# A nanobody against IscA, mutation by mutation

The starting design is a 119-residue nanobody that rests its three binding loops (CDRs) and part of its framework against IscA, an iron-binding protein of Fe-S cluster assembly from the Terrabacteria group.

Target sequence: MIEVTPDAKELFQSVEHPEGTVLRLDPVLDQETGQTQVGIAAGEPKADDQVIEHAGESLLHIAAPVSEALDGATINVVDTPEGPAIGIAPPETGPSENGPGGQG

Starting design: QVQLQESGGGLVQAGGSLRLSCAASGYLGGVIAMAWYRQAPGKEREFVAAIYTTGRTIYADSVKGRFTISRDNAKNTVYLQMNSLKPEDTAVYYCAAIALGRGGQETYWGQGTQVTVSS

The two are predicted to dock like this:
């Protein structure tokens, strides 16, 4: 299951897309590398999508294979030195999970 | 698919002001932000300012306090108000649309407008 930050939810709510479609995170074949990547585009909702909601409205649908492959990842908005970007960050490793057991 | 047309460039004395405009037309679905970039001769293109579809703005450190990005949603037009211009602001200024796409995030560019700041 993928998490979405409040800032990213706000942004997705403001992005235009055709009526009857949803913003959808989908696997996409990268033509240059032949590897599967992830894209966001308008598309048709599917019954097994993970749905990100705000105030009872869907903001983003995530294809089930993507939600499973990126379980625990976070979608965020990143203000980079090169400009605006949408990021997908892996799960954070907390001190209790992967760090030493004490201070240091 | 999105088409961007810049205007408002020109020659201005140091300390002066200019306002650039960027009219957007065509398909705008998936756009998350509009932005201005600039490229001086012999340098890489650099980020100047952006406005997200939410209205939130960000600026490069070199222009904070002097430049203001704004948007007129009714006209699909983005502006860059440039005050206290310096010779180092001399560059071609490009409007950009930053959009979600099938291969990830994509950037669409305008043709550019020249800004020249004389000492």
């Amino acid at each position: 299951m993928i998490e979405v930050t409040p800032d990213a939810k706000e942004l997705f709510q403001s992005v235009e897309h055709p009526e009857g479609t949803v913003l959808r995170l989908d696997p996409v074949l990268d033509q240059e590398t032949g590897q599967t990547q992830v894209g966001i585009a308008a598309g048709e909702p599917k019954a097994d999508d993970q749905v990100i909601e705000h105030a009872g409205e869907s903001l983003l649908h995530i294809a089930a294979p993507v939600s499973e492959a990126l379980d625990g990842a976070t979608i965020n908005v990143v203000d980079t030195p090169e400009g605006p970007a949408i990021g997908i960050a892996p799960p954070e490793t907390g001190p209790s999970e992967n760090g030493p057991g004490g201070q240091g | 698919q999105v088409q961007l047309q810049e205007s408002g460039g020109g020659l201005v004395q140091a300390g002066g002001s200019l306002r650039l405009s960027c009219a957007a037309s065509g398909y705008l679905g998936g756009v998350i932000a509009m932005a201005w970039y600039r490229q001086a001769p012999g340098k890489e293109r650099e980020f100047v300012a952006a406005i997200y579809t939410t209205g939130r703005t960000i600026y490069a450190d070199s222009v904070k306090g002097r430049f203001t990005i704004s948007r007129d949603n009714a006209k699909n037009t983005v502006y860059l108000q440039m005050n206290s211009l310096k010779p180092e602001d001399t560059a071609v200024y490009y409007c950009a649309a930053i959009a979600l796409g099938r291969g990830g995030q994509e950037t669409y560019w305008g043709q550019g407008t020249q800004v020249t700041v004389s000492s």

CDR1 pairs with the backbone of target Glu16, CDR2 spans a helix and the strand bearing target Asp79, and CDR3 hydrogen-bonds to the target backbone at Ile40, Pro84 and Ile86. The framework meets target Glu82 and Gly83.

Every structure and binding effect here is computed rather than measured. Numbering is sequential along each chain, with no antibody scheme. Each round mutates the working design, the best nanobody so far.

## Round 1

How does the G101Y/Q105Y variant compare with the starting design in affinity?

It is predicted to fall short and is dropped. Binder Tyr101 keeps the backbone bond to target Ile40. Binder Tyr105 still touches target Ala85 but loses glutamine's hydrogen bonds to the Pro84 and Ile86 backbone, the likelier cost.

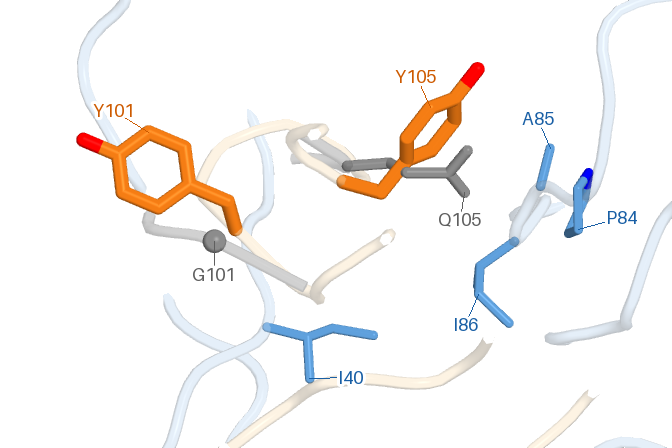
G101Y/Q105Y near target Ile40 and Pro84 to Ile86, with old side chains gray, new ones orange and target residues blue. Here and below, any dashes link polar atoms that lie close in one sampled model; a bond that most other predictions lack is treated as absent in the text.

## Round 2

In the model, does I32V/I98V tighten or loosen the complex?

It loosens the modelled complex greatly and is discarded. Binder Val32 keeps target Leu11 but loses Ile86, while binder Val98 no longer reaches target Pro84. Binder Gln105 also lets go of target Pro84 and Ala85. Valine, one carbon smaller, probably leaves this hydrophobic patch underfilled.

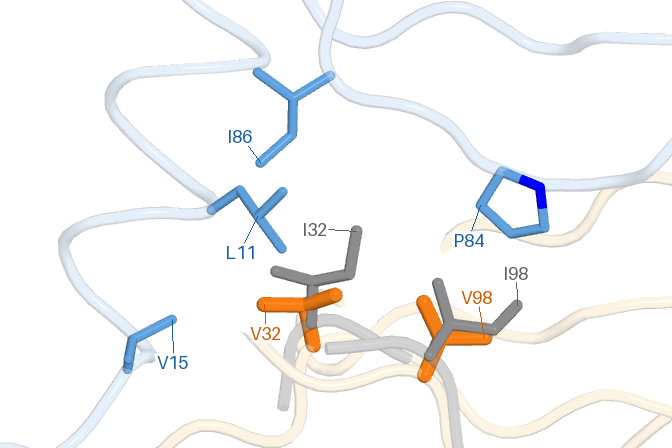
I32V/I98V beside target Leu11, Val15, Pro84 and Ile86.

## Round 3

Is binding preserved in the G29D/Y52W/T53V variant?

Predicted binding is preserved and improved, making this the working design. Binder Asp29 lies against target His17 and Pro18, where glycine only grazed Glu16. Binder Trp52 keeps tyrosine's contacts with target Leu11, Val77 and Pro84 and its hydrogen bond to Asp79, and adds Ala85. Binder Val53 still meets target Ser14 but loses its hydrogen bond. Broader packing may explain the gain, though no mutation is isolated.

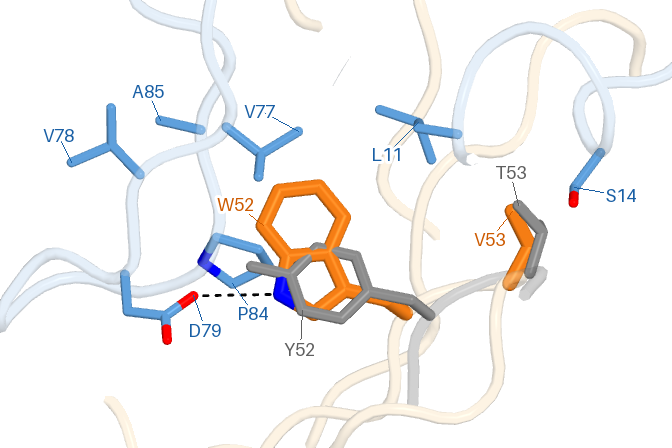
Y52W/T53V among target Leu11, Ser14, Val77, Asp79, Pro84 and Ala85.

## Round 4

What is the likely effect of G30K/G101I?

A loss in binding is predicted, so neither stays. Binder Lys30 retains the backbone bond to target Glu16, but binder Ile101 loses the one to target Ile40, perhaps because its branched side chain constrains the loop. Binder Asp29 also comes near the like charge of target Glu16.

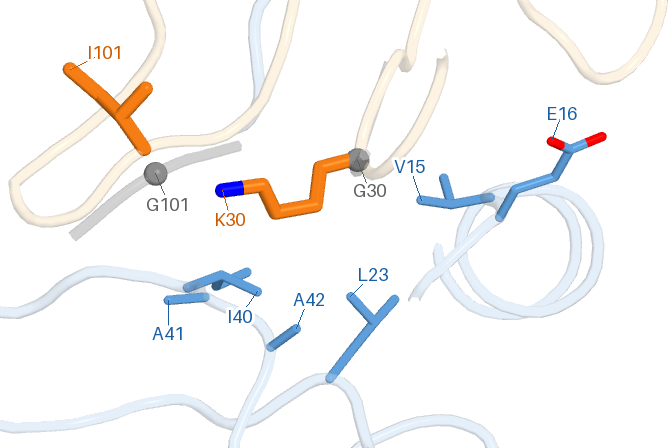
G30K/G101I with target Val15, Glu16, Leu23 and Ile40.

## Round 5

How does A33S/R56S compare with the working design in affinity?

It is predicted to fall far short and is set aside. Previously, binder Ala33 sat against target Pro84, and binder Arg56 formed a salt bridge with target Asp79. The variant cannot be placed reliably, so blaming the lost charge or the added polarity beside proline is only inference.

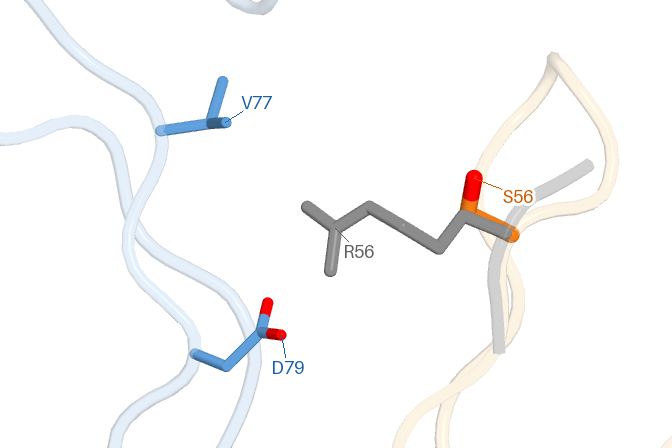
R56S laid onto the earlier design's pose, near target Val77 and Asp79.

## Round 6

Does V53A/Q105E tighten or loosen the modelled complex?

It tightens the complex in the model, and both mutations carry forward. Binder Ala53 still touches target Ser14. Binder Glu105 keeps target Ala85 and the Ile86 backbone bond but loses the bond to Pro84, and binder Asp29 nears negatively charged target Glu16. These contacts do not explain the gain.

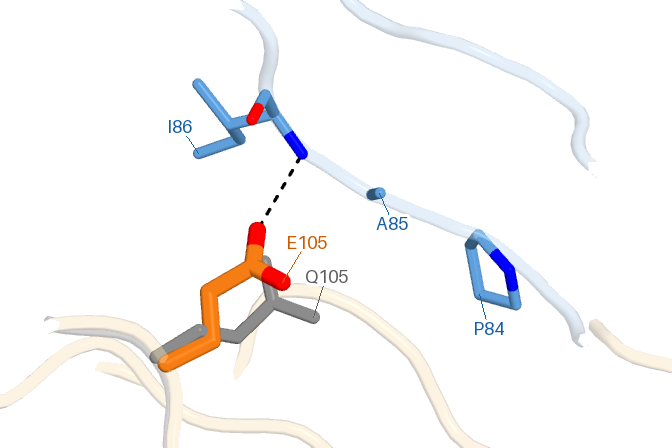
Q105E beside target Pro84, Ala85 and Ile86.

## Round 7

Does binding hold up in the T54A/L100W variant?

No, predicted binding is reduced, and the pair is dropped. Binder Leu100 touched target Leu23 and Ile40, whereas tryptophan reaches Phe12, Leu25, Ile40, Ile86 and Ile88. Binder Ala54 keeps target Glu10 but loses Leu11. That loss may outweigh the new packing, or the large ring may fit poorly.

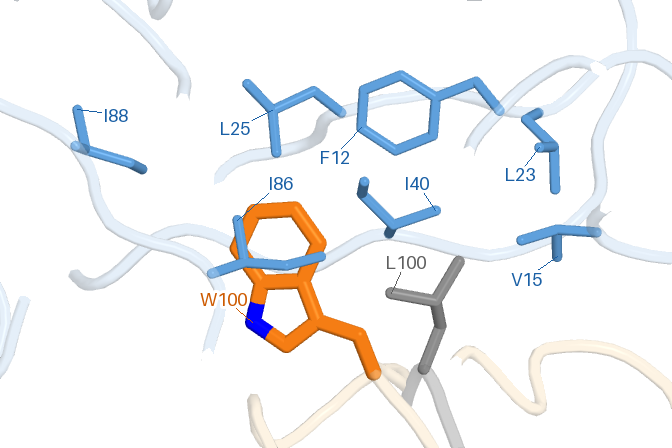
L100W among target Phe12, Leu23, Leu25, Ile40, Ile86 and Ile88.

## Round 8

What is D29F/R56N likely to do?

A large loss in binding is expected, so the working design stands. The mutations replace binder Asp29, which lay against target His17 and Pro18, and remove the charge paired with target Asp79. No dependable placement emerges. As in round 5, suspicion falls on losing binder Arg56, though it never changes alone.

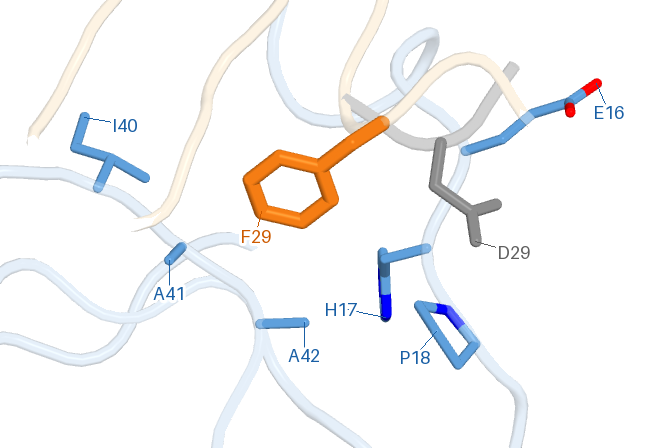
D29F laid onto the earlier design's pose, near target Glu16, His17 and Pro18.

## Round 9

How does the affinity of L28R/E105Q compare with the working design's?

The predictions match closely, and the variant is not adopted. Binder Arg28 only brushes target Glu16, where leucine had no lasting contact. Binder Gln105 regains the backbone bond to target Pro84 while keeping Ala85 and Ile86, suggesting that glutamine and glutamate both suit this site.

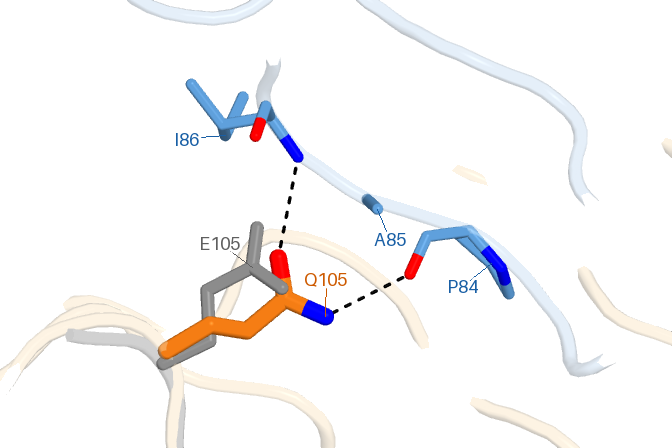
E105Q beside target Pro84, Ala85 and Ile86.

## Round 10

In the model, is the complex tighter or looser with T54L/E105N?

The modelled complex is much looser, and neither is kept. Binder Leu54 holds target Glu10 but loses Leu11, and binder Ala53 leaves target Ser14. Binder Asn105 merely skims target Pro84 to Ile86, apparently too short to make glutamate's backbone bond. Either site could be responsible.

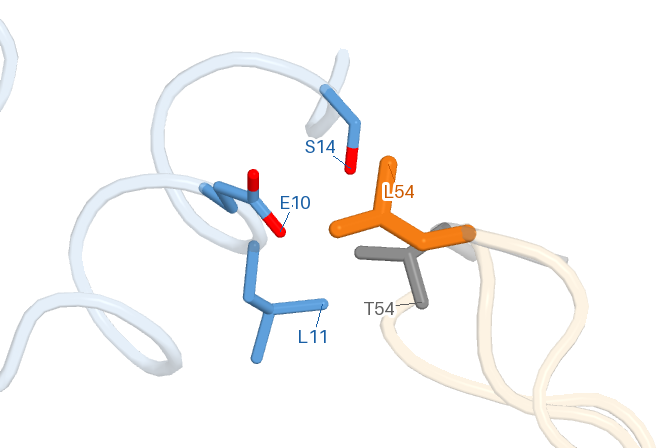
T54L with target Glu10, Leu11 and Ser14.

## Round 11

Is binding preserved with D29P/E105Q?

No, computed binding is reduced, and the variant is discarded. Binder Pro29 keeps target His17 and Pro18 and removes the like charge near Glu16. However, binder Gly101 loses its bond to target Ile40, and binder Gln105 makes only glancing contacts. Since E105Q was tolerated in round 9, rigid proline is the likelier cause.

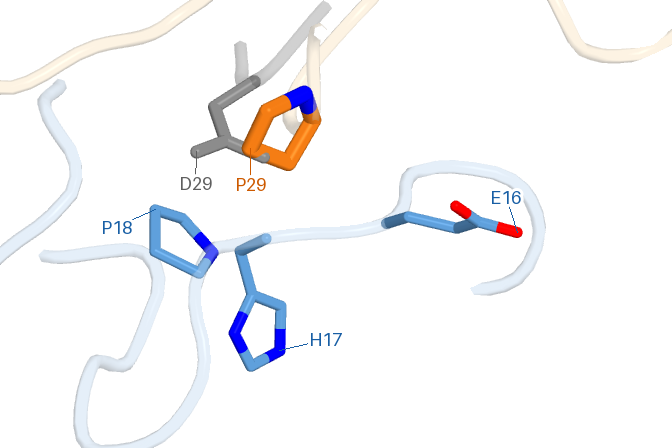
D29P beside target Glu16, His17 and Pro18.

## Round 12

What effect is likely from I98R/G103Y?

A gain in binding is predicted, and this becomes the working design. Binder Arg98 trades isoleucine's nonpolar contact with target Pro84 for a hydrogen bond to its backbone. Binder Tyr103 rests on target Val28, where glycine only grazed Gln37, and binder Asp29 gains contact with target Glu16. The new bond and the aromatic surface may both contribute.

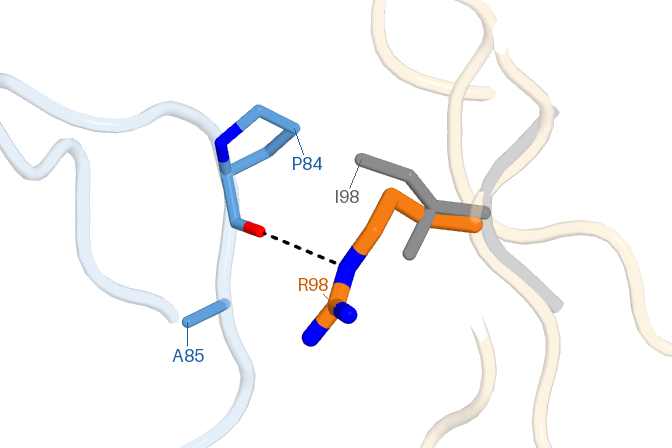
I98R beside target Pro84 and Ala85.

## Round 13

How does G30P/R102S measure up to the working design in affinity?

It falls far short in the prediction and is dropped. Binder Pro30 touches target Val15, His17, Leu23 and Ala42 but loses the backbone bond to Glu16, plausibly because proline has no amide hydrogen. Binder Asp29 leaves target Glu16 and His17, although binder Ile32 gains target Val15. Of binder Arg102's several faint contacts, serine retains only target Val28.

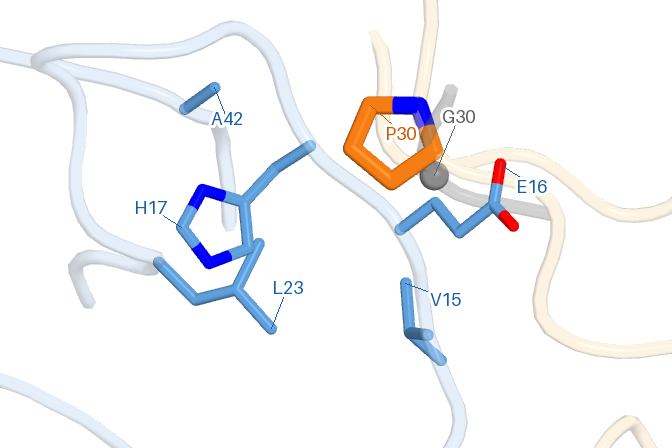
G30P among target Val15, Glu16, His17, Leu23 and Ala42.

## Round 14

Does Y27L/I58V tighten or loosen the computed complex?

Neither; modelled binding is essentially unchanged, and the working design stays. Binder Leu27 gives up a faint contact with target Pro18, binder Val58 keeps target Asp79 but loses Pro84, and binder Asp29 eases off target Glu16. These contacts appear dispensable.

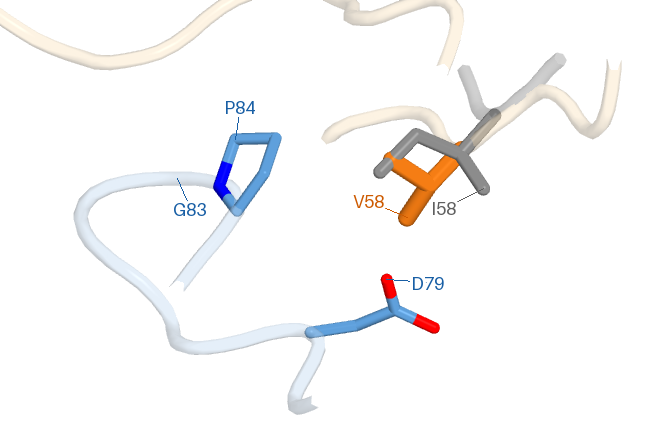
I58V near target Asp79, Gly83 and Pro84.

## Round 15

Is binding maintained in the T54G/I58R variant?

No, predicted binding drops sharply, and neither is kept. Binder Thr54 had covered target Glu10 and Leu11, and binder Ile58 target Asp79 and Pro84. The variant's position is too uncertain to read contacts from. Glycine may strip packing from the helix, and arginine may be too bulky despite the nearby acid.

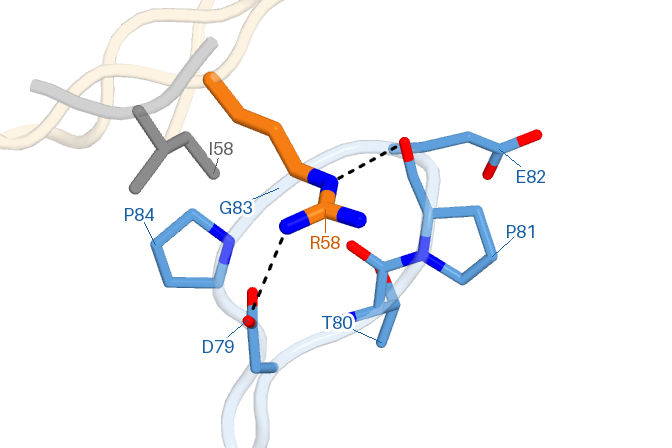
I58R laid onto the earlier design's pose, beside target Asp79 to Pro84.

## Round 16

What is the likely result of D29T/E105A?

A large loss in binding is predicted, and the pair is discarded. Binder Thr29 swaps packing along target Glu16 to Pro18 for a hydrogen bond to the Glu16 backbone, and binder Ile32 gains target Val15. Binder Ala105 loses target Ala85 and Ile86, while binder Arg98, Gly101 and Tyr103 release target Pro84, Ile40 and Val28 respectively. This suggests that the glutamate helps anchor all of CDR3.

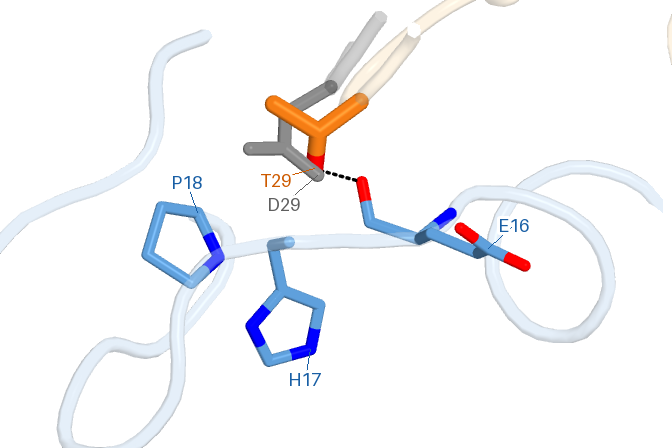
D29T beside target Glu16, His17 and Pro18.

## The final design

The best design comes from round 12. It carries G29D/Y52W/T53A/I98R/G103Y/Q105E and is predicted to bind far better than the start, with a confidently modelled interface.

Final sequence: QVQLQESGGGLVQAGGSLRLSCAASGYLDGVIAMAWYRQAPGKEREFVAAIWATGRTIYADSVKGRFTISRDNAKNTVYLQMNSLKPEDTAVYYCAARALGRYGEETYWGQGTQVTVSS

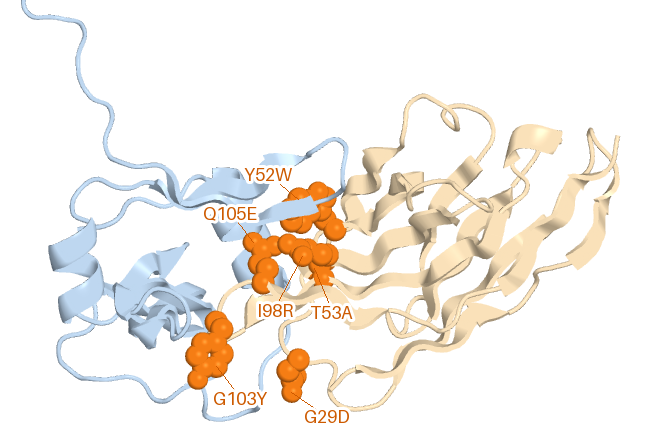
The whole final complex, with the target pale blue, the binder pale orange and side chains that differ from the start as orange spheres.

## What this target wants from a binder

The predictions favor hydrogen bonds to the target's exposed backbone: binder Gly30 to target Glu16, binder Gly101 to target Ile40, and a long polar side chain, glutamate or glutamine, at binder position 105 to target Ile86.

They also favor covering target Leu11 and Pro84 with binder Ile32, Ala33, Trp52 and Thr54, and pairing binder Arg56 with target Asp79. Binder position 58 accepts isoleucine or valine. Binder Arg98 and aromatic Tyr103 are favored together, and binder Asp29 and small Ala53 each arrive with a predicted gain.

Because mutations came in groups, advice on single positions is inferred. On the binder, the predictions discourage proline at 29 or 30, bulk at 101, replacing Thr54 or Arg56, shrinking 32 and 98 together, and short or aromatic side chains at 105. Extra contacts are no guarantee of a predicted gain when existing anchors are lost.